Biochemist: What are the two sequences?

Structural biologist: The target is a DUF424 domain-containing protein from Candidatus Woesearchaeota, possibly just one domain of it: MIVKTHISNDNKLILAICDNGLIGNKYEEGEKQLDLASSFYNGKKMEEEAVIELIEKAHIINAVGKDSVDCCLKAGVVDKNNIGRIKGIPYAYMVGF

The starting binder is a nanobody: EVQLVESGGGLVQPGGSLRLSCAASGVPYSILLMGWFRQAPGKGREFVATHDNIAGLGRTNYADSVKGRFTISRDNAGNSVYLQMNSLRAEDTAVYYCLFLSSTGPDDDYLALYWGQGTQVTVSS

Predicted starting complex, target first:
């Protein structure tokens, strides 16, 4: 997975998590848009176990792709019923404070 | 300087409605996420609703306790967020805080979280 860590002005961890094969692409479906060329996702390759450890510390998570969303599900931070899709690509989101 | 100004709180009877507003000024880059949290006396801060625009998605999320009663929305300029609260209950009594997540530069390496000062909502007979 490609993971970018963002640190907020008050030291909160914000994660962008994206499948390797999706990074850099842009998808459109009707009025929906998914821009994975955004610098928000322009992170580094990371193994699932390290990603789960970061997920446990994060206050905001934005995950795109099957592997990235499944990782969030395994960590128990997202709800299956709140997974969205665009062009068959799943995405998930968590805000925890 | 970034400022968040909340308004619309007050005292209302059960079953009533309120509309909360939060306006941001001085934000130099894109606002990626807007939301509302609340804190009841003696309790921790609780998620209420978010509108995220990360990667252009425009996604709304709600806490289960408010689904179907509360609606989050934003203005066309994207610097204000609203919370329409209908069918209010005593359990909705809390201080409501708005939250903005913004980029601080063109590459999104450093993000800023801004919290409002809070607005009191009291639901009582």
């Amino acid at each position: 997975m490609i993971v970018k860590t963002h640190i907020s002005n008050d030291n909160k961890l914000i994660l962008a998590i994206c499948d390797n094969g999706l990074i850099g692409n842009k998808y459109e479906e009707g009025e929906k848009q998914l821009d994975l060329a955004s610098s928000f996702y322009n992170g580094k390759k990371m193994e699932e176990e390290a990603v789960i450890e970061l997920i446990e510390k994060a206050h905001i998570i934005n995950a795109v792709g099957k592997d990235s969303v499944d990782c969030c599900l395994k960590a128990g931070v997202v709800d299956k019923n709140n997974i969205g899709r665009i062009k068959g690509i799943p995405y998930a989101y968590m805000v925890g404070f | 300087e970034v400022q968040l100004v909340e308004s619309g709180g007050g005292l209302v009877q059960p079953g009533g409605s309120l509309r909360l507003s939060c306006a941001a000024s001085g934000v130099p880059y894109s606002i990626l996420l807007m939301g509302w949290f609340r804190q009841a006396p003696g309790k921790g801060r609780e998620f209420v609703a978010t509108h995220d625009n990360i990667a252009g998605l425009g996604r709304t999320n709600y806490a289960d306790s408010v689904k179907g009663r509360f609606t989050i929305s934003r203005d066309n300029a994207g610097n204000s967020v609203y919370l329409q609260m209908n069918s209010l209950r005593a359990e909705d009594t809390a201080v409501y805080y708005c939250l903005f997540l913004s980029s601080t530069g063109p590459d999104d390496d450093y993000l800023a979280l801004y919290w409002g000062q809070g607005t009191q909502v009291t639901v009582s007979s």

Numbering is sequential along each chain, with no antibody scheme. Every structure and binding outcome here comes from computation, and none from measurement.

Biochemist: Where does the nanobody sit?

Structural biologist: Mostly across the target's strands. CDR3 follows the target from Lys4 to Ile14 and reaches Phe97. CDR2 meets target Leu34, Asp35, Asn62, Tyr91 and Tyr93, plus the helical Phe40 and Tyr41. Framework residues rest against target Tyr93, Val95 and Phe97. Each mutant is built on, and compared with, the incumbent, meaning the best design so far.

Biochemist: What does tyrosine 110 to arginine do?

Structural biologist: Computed binding is essentially unchanged. This CDR3 tyrosine leans on target Ile7, while arginine finds no lasting partner. The ring's contact seems dispensable, and the starting design remains the incumbent.

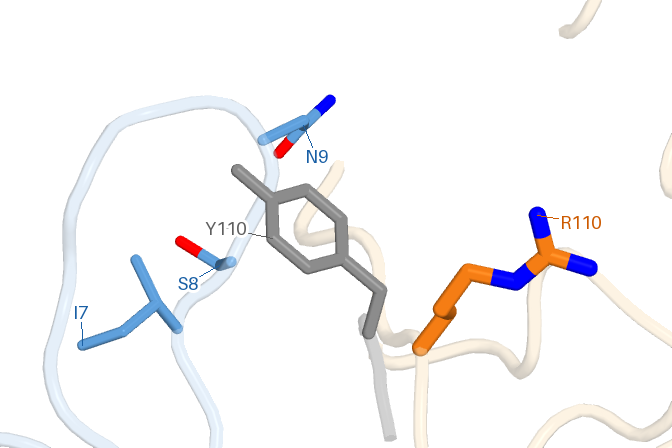
Tyrosine 110 to arginine near target Ile7, Ser8 and Asn9, with the old side chain gray, the new one orange and target residues blue. Here and below, any dashes link polar atoms that lie close in one sampled model; the discussion ignores those that don't recur across predictions.

Biochemist: And leucine 99 to asparagine?

Structural biologist: That mutant is predicted to bind worse. Leu99, in CDR3, lies against target Phe97. The mutant cannot be placed reliably, so I can only infer that a polar amide is a poor substitute for a hydrocarbon beside that ring.

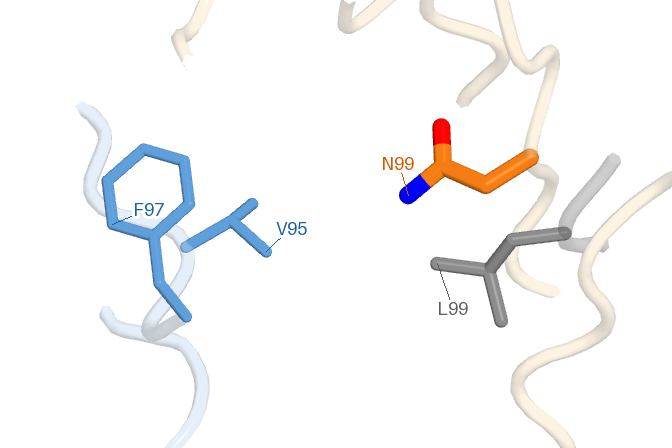
Leucine 99 to asparagine, with target Val95 and Phe97.

Biochemist: What about isoleucine 54 to leucine with leucine 113 to asparagine?

Structural biologist: The pair ranks worse. Ile54 in CDR2 touches target Phe40 and Asn62. Leu113 in CDR3 nestles among target Ser8, Lys12 and Phe97, and its backbone hydrogen-bonds to Asn9. Losing that nonpolar side chain may be costly, but the mutant's position is uncertain and either edit could be responsible.

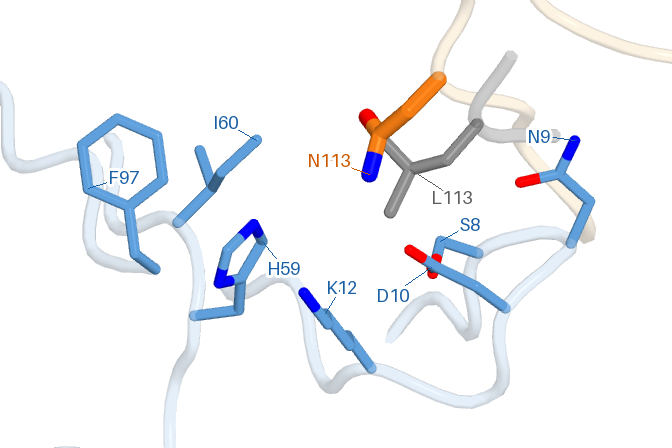
Leucine 113 to asparagine, with target Ser8, Asn9, Lys12 and Phe97.

Biochemist: How does tyrosine 114 to histidine fare?

Structural biologist: It ranks about level with the incumbent. This CDR3 tyrosine only grazes target Asn9, and histidine makes no consistent contact. The binder's Ile54 also slips off target Asn62, and its Leu99 off Phe97, at no evident cost. So that contact alone may not explain the Asn99 result.

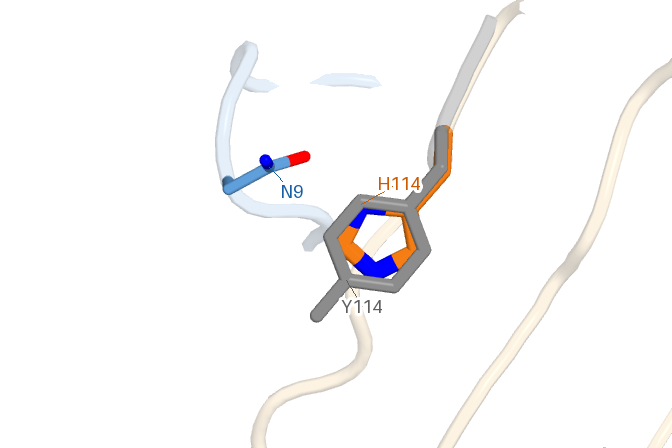
Tyrosine 114 to histidine, beside target Asn9.

Biochemist: Take threonine 50 to tyrosine plus aspartate 107 to arginine.

Structural biologist: Computed binding goes down. Thr50 in CDR2 sits against target Tyr93, while Asp107 in CDR3 has no regular partner. No dependable complex emerges. A ring might crowd Tyr93, or the charge reversal might disturb CDR3, and this mutant cannot separate the two.

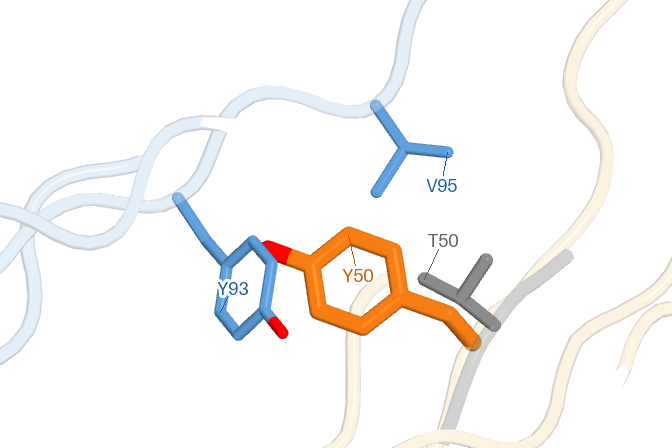
Threonine 50 to tyrosine, with target Tyr93 and Val95.

Biochemist: What of arginine 59 to tyrosine and tyrosine 110 to tryptophan?

Structural biologist: Predicted binding hardly moves. Tyr59 in CDR2 keeps the arginine's contacts with target Tyr91 and Tyr93 and adds a hydrogen bond to the backbone of Asn82. Trp110 still rests on target Ile7. Elsewhere, binder Asp52 gains a hydrogen bond to target Asn62, while binder Asn61, Leu99 and Ala112 lose contacts. Gains and losses may cancel, and neither edit is kept.

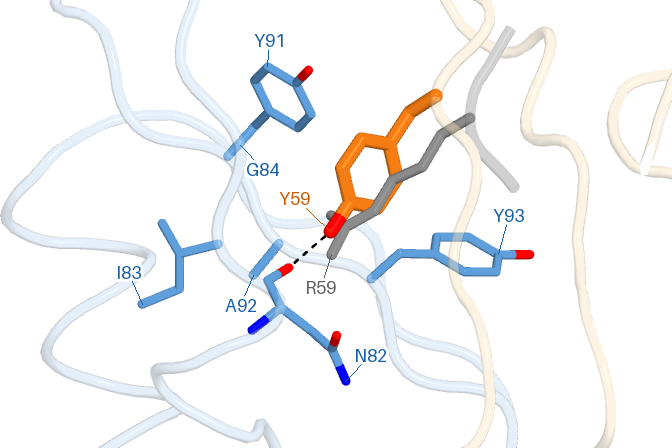
Arginine 59 to tyrosine, with target Asn82, Tyr91 and Tyr93.

Biochemist: And tyrosine 114 to lysine?

Structural biologist: The ranking is much the same. Lysine gives up the faint touch on target Asn9, and binder Ala112 loses that residue too. Like histidine, it suggests that position 114 contributes little.

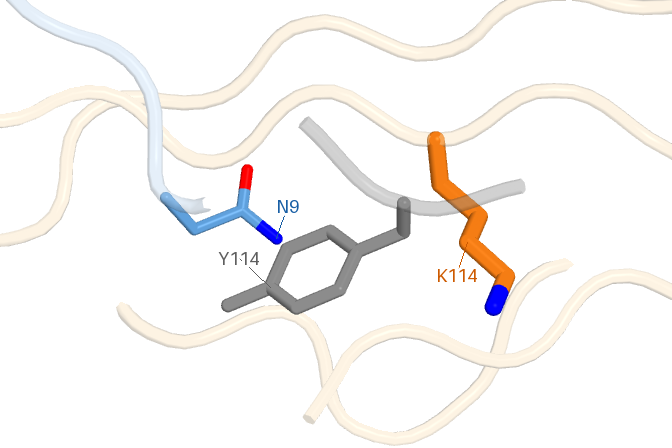
Tyrosine 114 to lysine, beside target Asn9.

Biochemist: What happens with aspartate 52 to glutamine and leucine 57 to tyrosine?

Structural biologist: This mutant is predicted to bind better and becomes the incumbent. Both edits are in CDR2. Asp52 only brushes target Asn62 and Tyr93, whereas the longer, neutral glutamine hydrogen-bonds to Asn62 and lies against Tyr93. Tyr57 trades the leucine's contacts with target Leu34 and Tyr91 for Gln33. Binder Thr50 also gains target Val95, while binder Leu33 and Ile54 leave Tyr93 and Asn62 respectively. Glutamine's reach is a plausible reason, but the credit goes to the pair.

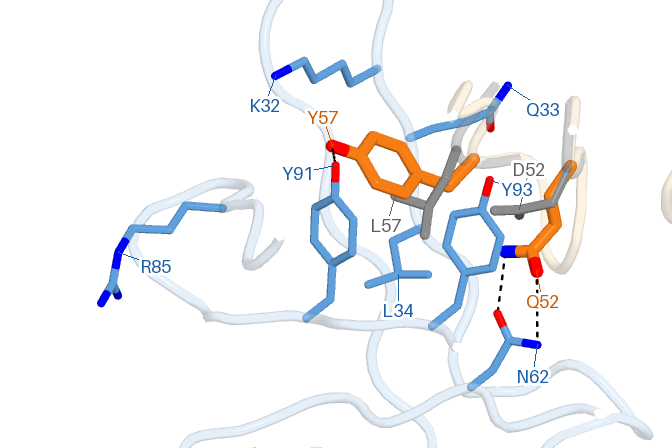
Leucine 57 to tyrosine and aspartate 52 to glutamine, with target Gln33, Leu34, Asn62, Tyr91 and Tyr93.

Biochemist: How about leucine 111 to glycine?

Structural biologist: Computed binding drops sharply. Leu111 in CDR3 fits against target His6 and Ile14, and its backbone pairs with that of Asn9. The mutant has no trustworthy placement. Glycine presumably both removes a hydrophobic anchor and loosens the backbone that makes the hydrogen bond.

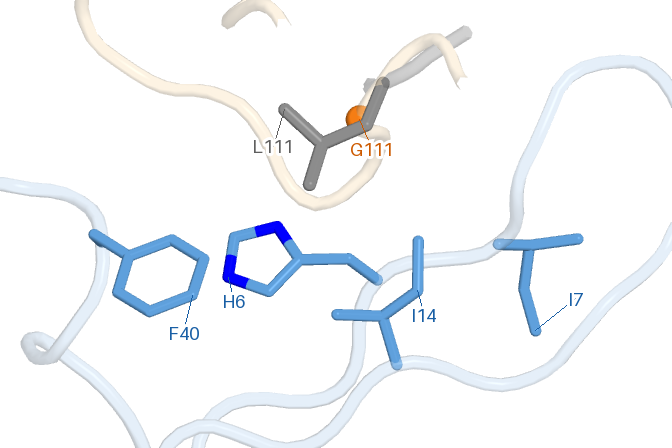
Leucine 111 to glycine, with target His6, Ile7, Ile14 and Phe40.

Biochemist: And leucine 101 to tryptophan?

Structural biologist: It ranks far worse. Leu101 in CDR3 just reaches target Ile14 and Ile60, but a light contact need not mean spare room. The indole may be too bulky, or may distort the loop. The prediction is too uncertain to show which.

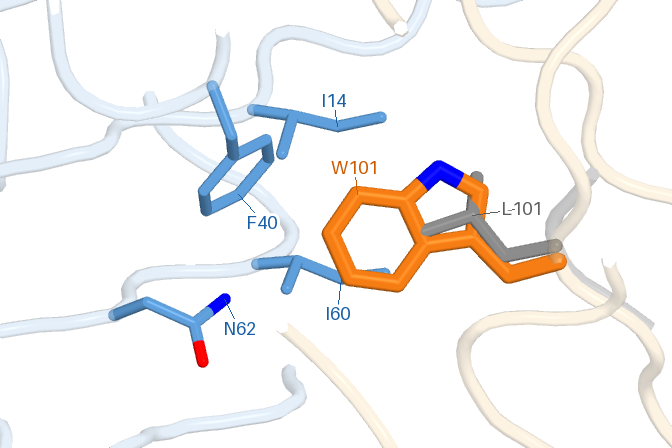
Leucine 101 to tryptophan, with target Ile14, Phe40, Ile60 and Asn62.

Biochemist: What about glycine 56 to alanine with leucine 101 to isoleucine?

Structural biologist: The mutant is predicted to bind much worse. Gly56 in CDR2 skims target Gln33, and Leu101 has only those light contacts. With no reliable complex, the contacts don't explain so large a loss. Isoleucine branches closer to the backbone, so shape could matter at 101, but the alanine cannot be cleared.

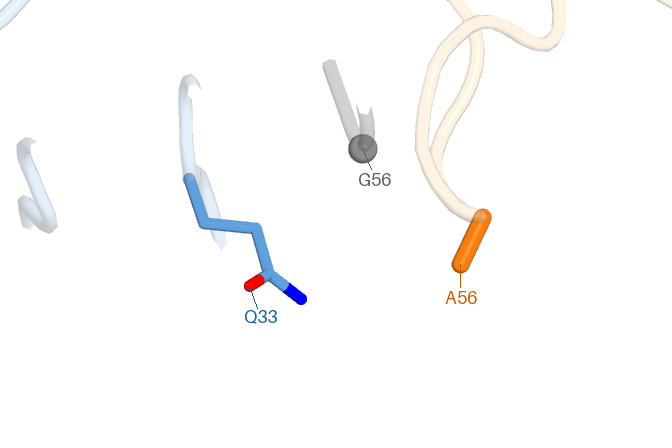
Glycine 56 to alanine near target Gln33, with the mutant laid onto the earlier design's pose.

Biochemist: What does aspartate 109 to methionine do?

Structural biologist: Computed binding falls. Asp109 in CDR3 forms a salt bridge with target Lys4, which uncharged methionine cannot. Met109 makes a backbone hydrogen bond with target Ile7, and binder Asp108 gains one to the backbone of target Phe40, but these apparently don't repay the lost charge pair.

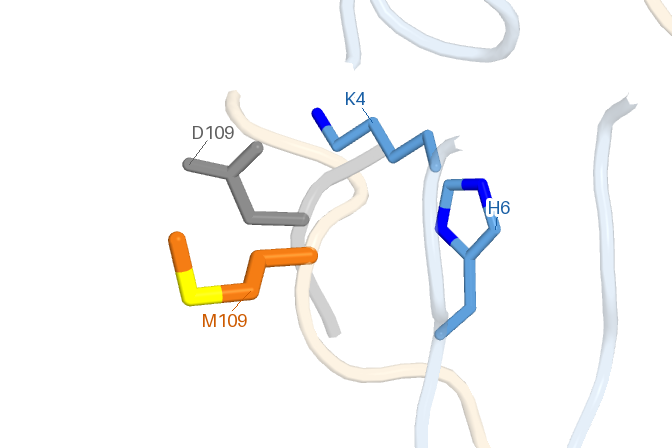
Aspartate 109 to methionine, with target Lys4 and His6.

Biochemist: And leucine 113 to tyrosine?

Structural biologist: That ranks much worse. Tyrosine keeps the leucine's contacts with target Ser8, Asn9, Lys12 and Phe97 and adds Ile14 and Ile60, while binder Thr50 loses target Val95. Touching more residues is not the same as fitting. The ring may overfill the space or bury its hydroxyl, though the contacts alone don't account for the drop.

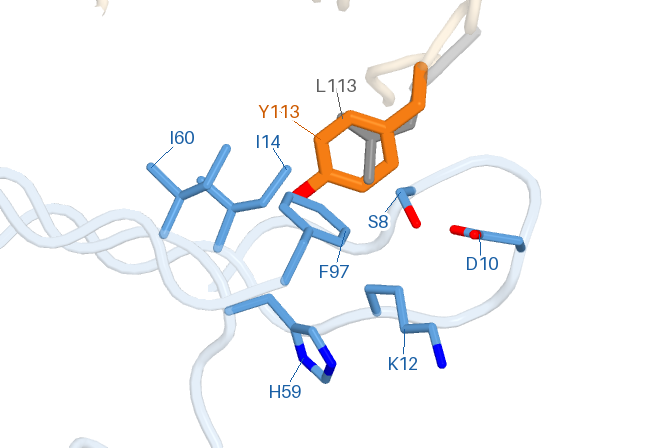
Leucine 113 to tyrosine, with target Ser8, Lys12, Ile14, Ile60 and Phe97.

Biochemist: Consider alanine 55 to valine together with leucine 113 to proline.

Structural biologist: Predicted binding is far worse. Ala55 in CDR2 pairs its backbone with target Asp35 and tucks against that residue and Tyr41, where valine might be cramped. Proline lacks an amide hydrogen and restricts the backbone, which could upset the bond from position 113 to target Asn9. The mutant settles into no clear arrangement, so both remain suspects.

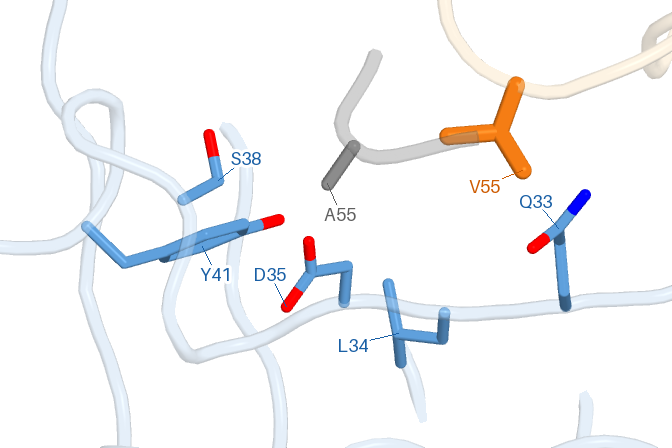
Alanine 55 to valine near target Asp35, Ser38 and Tyr41, with the mutant laid onto the earlier design's pose.

Biochemist: What about glycine 56 to asparagine?

Structural biologist: Computed binding goes up, and this is the new incumbent. Glycine grazes target Gln33, and asparagine grazes both Gln33 and Asp35, which is too little to explain the gain. Asparagine tolerates turn conformations often taken by glycine, so it may steady CDR2 while suiting these polar neighbours.

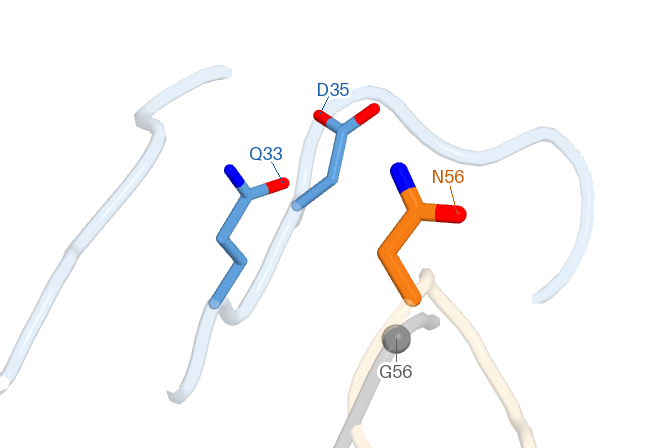
Glycine 56 to asparagine, with target Gln33 and Asp35.

Biochemist: And tyrosine 57 to leucine?

Structural biologist: The mutant ranks better and takes over as incumbent, restoring the original residue. In the design carrying Asn56, Tyr57 spreads over target Lys32, Gln33, Leu34, Ile86 and Tyr91, hydrogen-bonding to the last. Leucine keeps Gln33, Leu34 and Tyr91 and gains a backbone hydrogen bond with Gln33. The smaller side chain probably lets the backbones meet. That hints that Gln52 drove the earlier paired gain, though it is never tried alone.

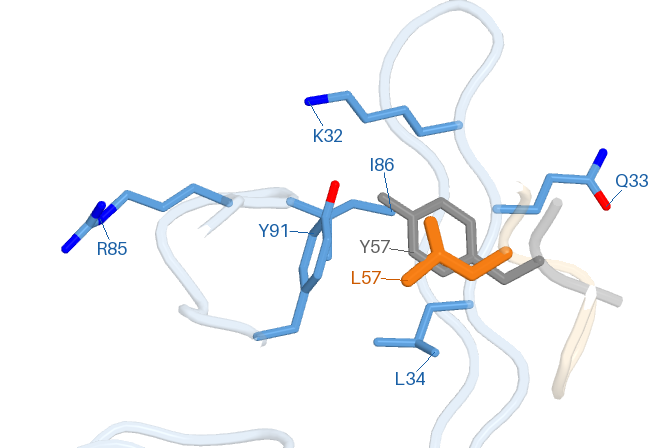
Tyrosine 57 to leucine, with target Lys32, Gln33, Leu34, Ile86 and Tyr91.

Biochemist: How do alanine 55 to tyrosine and arginine 59 to leucine fare?

Structural biologist: Together they are predicted to bind far worse. Tyr55 makes broad contact, including a hydrogen bond to target Ser38, but its backbone partner shifts from target Asp35 to Gln33, which binder Leu57 loses. Leu59 stays against target Tyr91 and Tyr93 and gains a backbone hydrogen bond to Tyr93, but gives up the arginine's bond to Asn82. Binder Leu33 and Thr50 gain contacts around target Tyr93 too. CDR2 seems pushed out of register, though neither edit is isolated.

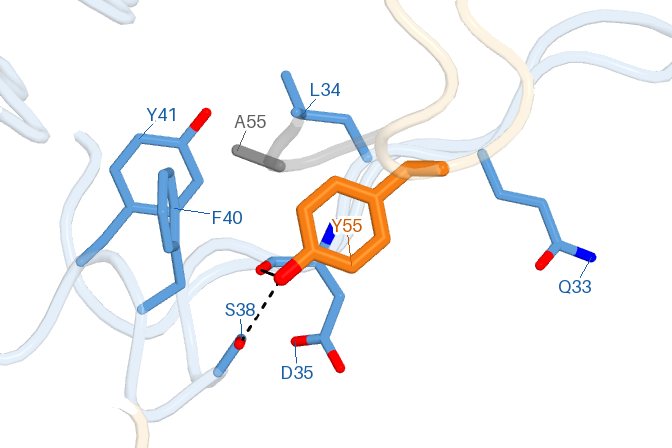
Alanine 55 to tyrosine near target Gln33, Asp35, Ser38 and Tyr41, with the old binder laid onto the new pose.

Biochemist: What about leucine 32 to tyrosine?

Structural biologist: There is no real change in computed binding. Either side chain at this CDR1 position rests on target Phe40, and the ring offers no apparent advantage. Leucine stays.

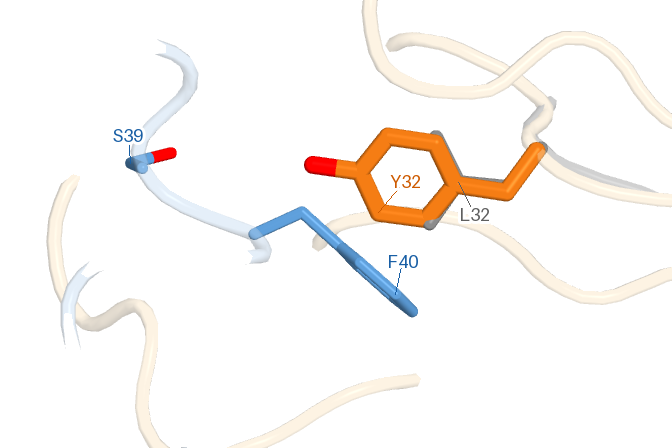
Leucine 32 to tyrosine, with target Ser39 and Phe40.

Biochemist: And asparagine 56 to tyrosine?

Structural biologist: It ranks far below the incumbent. Asn56 lies against target Gln33, whereas tyrosine turns to target Tyr91, and binder Leu57 loses its contact there. The ring appears to displace its own neighbour.

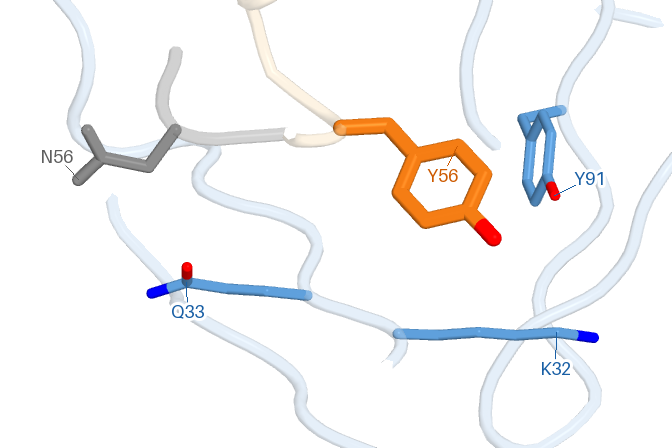
Asparagine 56 to tyrosine near target Lys32, Gln33 and Tyr91, with the old binder laid onto the new pose.

Biochemist: Which design is best overall?

Structural biologist: The one carrying aspartate 52 to glutamine and glycine 56 to asparagine, with leucine back at 57: EVQLVESGGGLVQPGGSLRLSCAASGVPYSILLMGWFRQAPGKGREFVATHQNIANLGRTNYADSVKGRFTISRDNAGNSVYLQMNSLRAEDTAVYYCLFLSSTGPDDDYLALYWGQGTQVTVSS

It is predicted to bind far better than the start, although its modelled interface is only moderately confident.

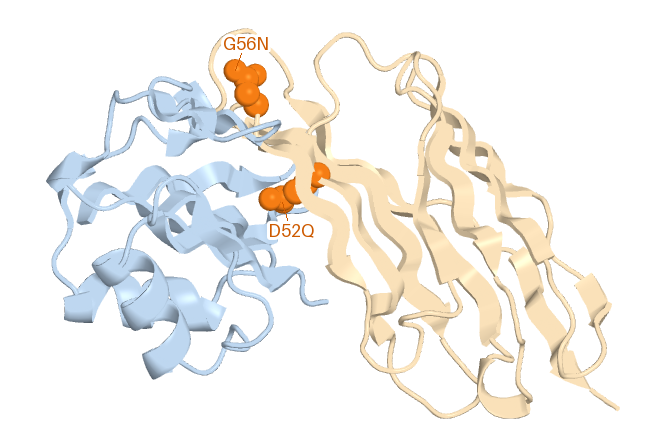
The final complex, with the target pale blue, the binder pale orange and side chains that differ from the start as orange spheres.

Biochemist: So what does this target want from a binder?

Structural biologist: In CDR3, the predictions favor leucine at 111 against target His6 and Ile14, leucine at 113 beside Lys12 and Phe97, and a backbone able to bond with Ile7 and Asn9. They also favor leucines at 99 and 101, and a negative charge at 109 facing target Lys4. Framework Phe37 and Trp115 cover target Phe97, though neither is varied.

In CDR2, they favor asparagine at 56 and leucine at 57, with backbone pairing to target Gln33 and Asp35. On the weaker evidence of paired edits, they favor glutamine at 52 reaching target Asn62, and small residues at 50 and 55. Binder positions 32, 110 and 114 tolerate the replacements tried without gaining from them.

The predictions argue against stripping the side chain from 111, making 99 polar, removing the charge at 109, or putting large rings at 56, 101 or 113, even when a ring touches more of the target.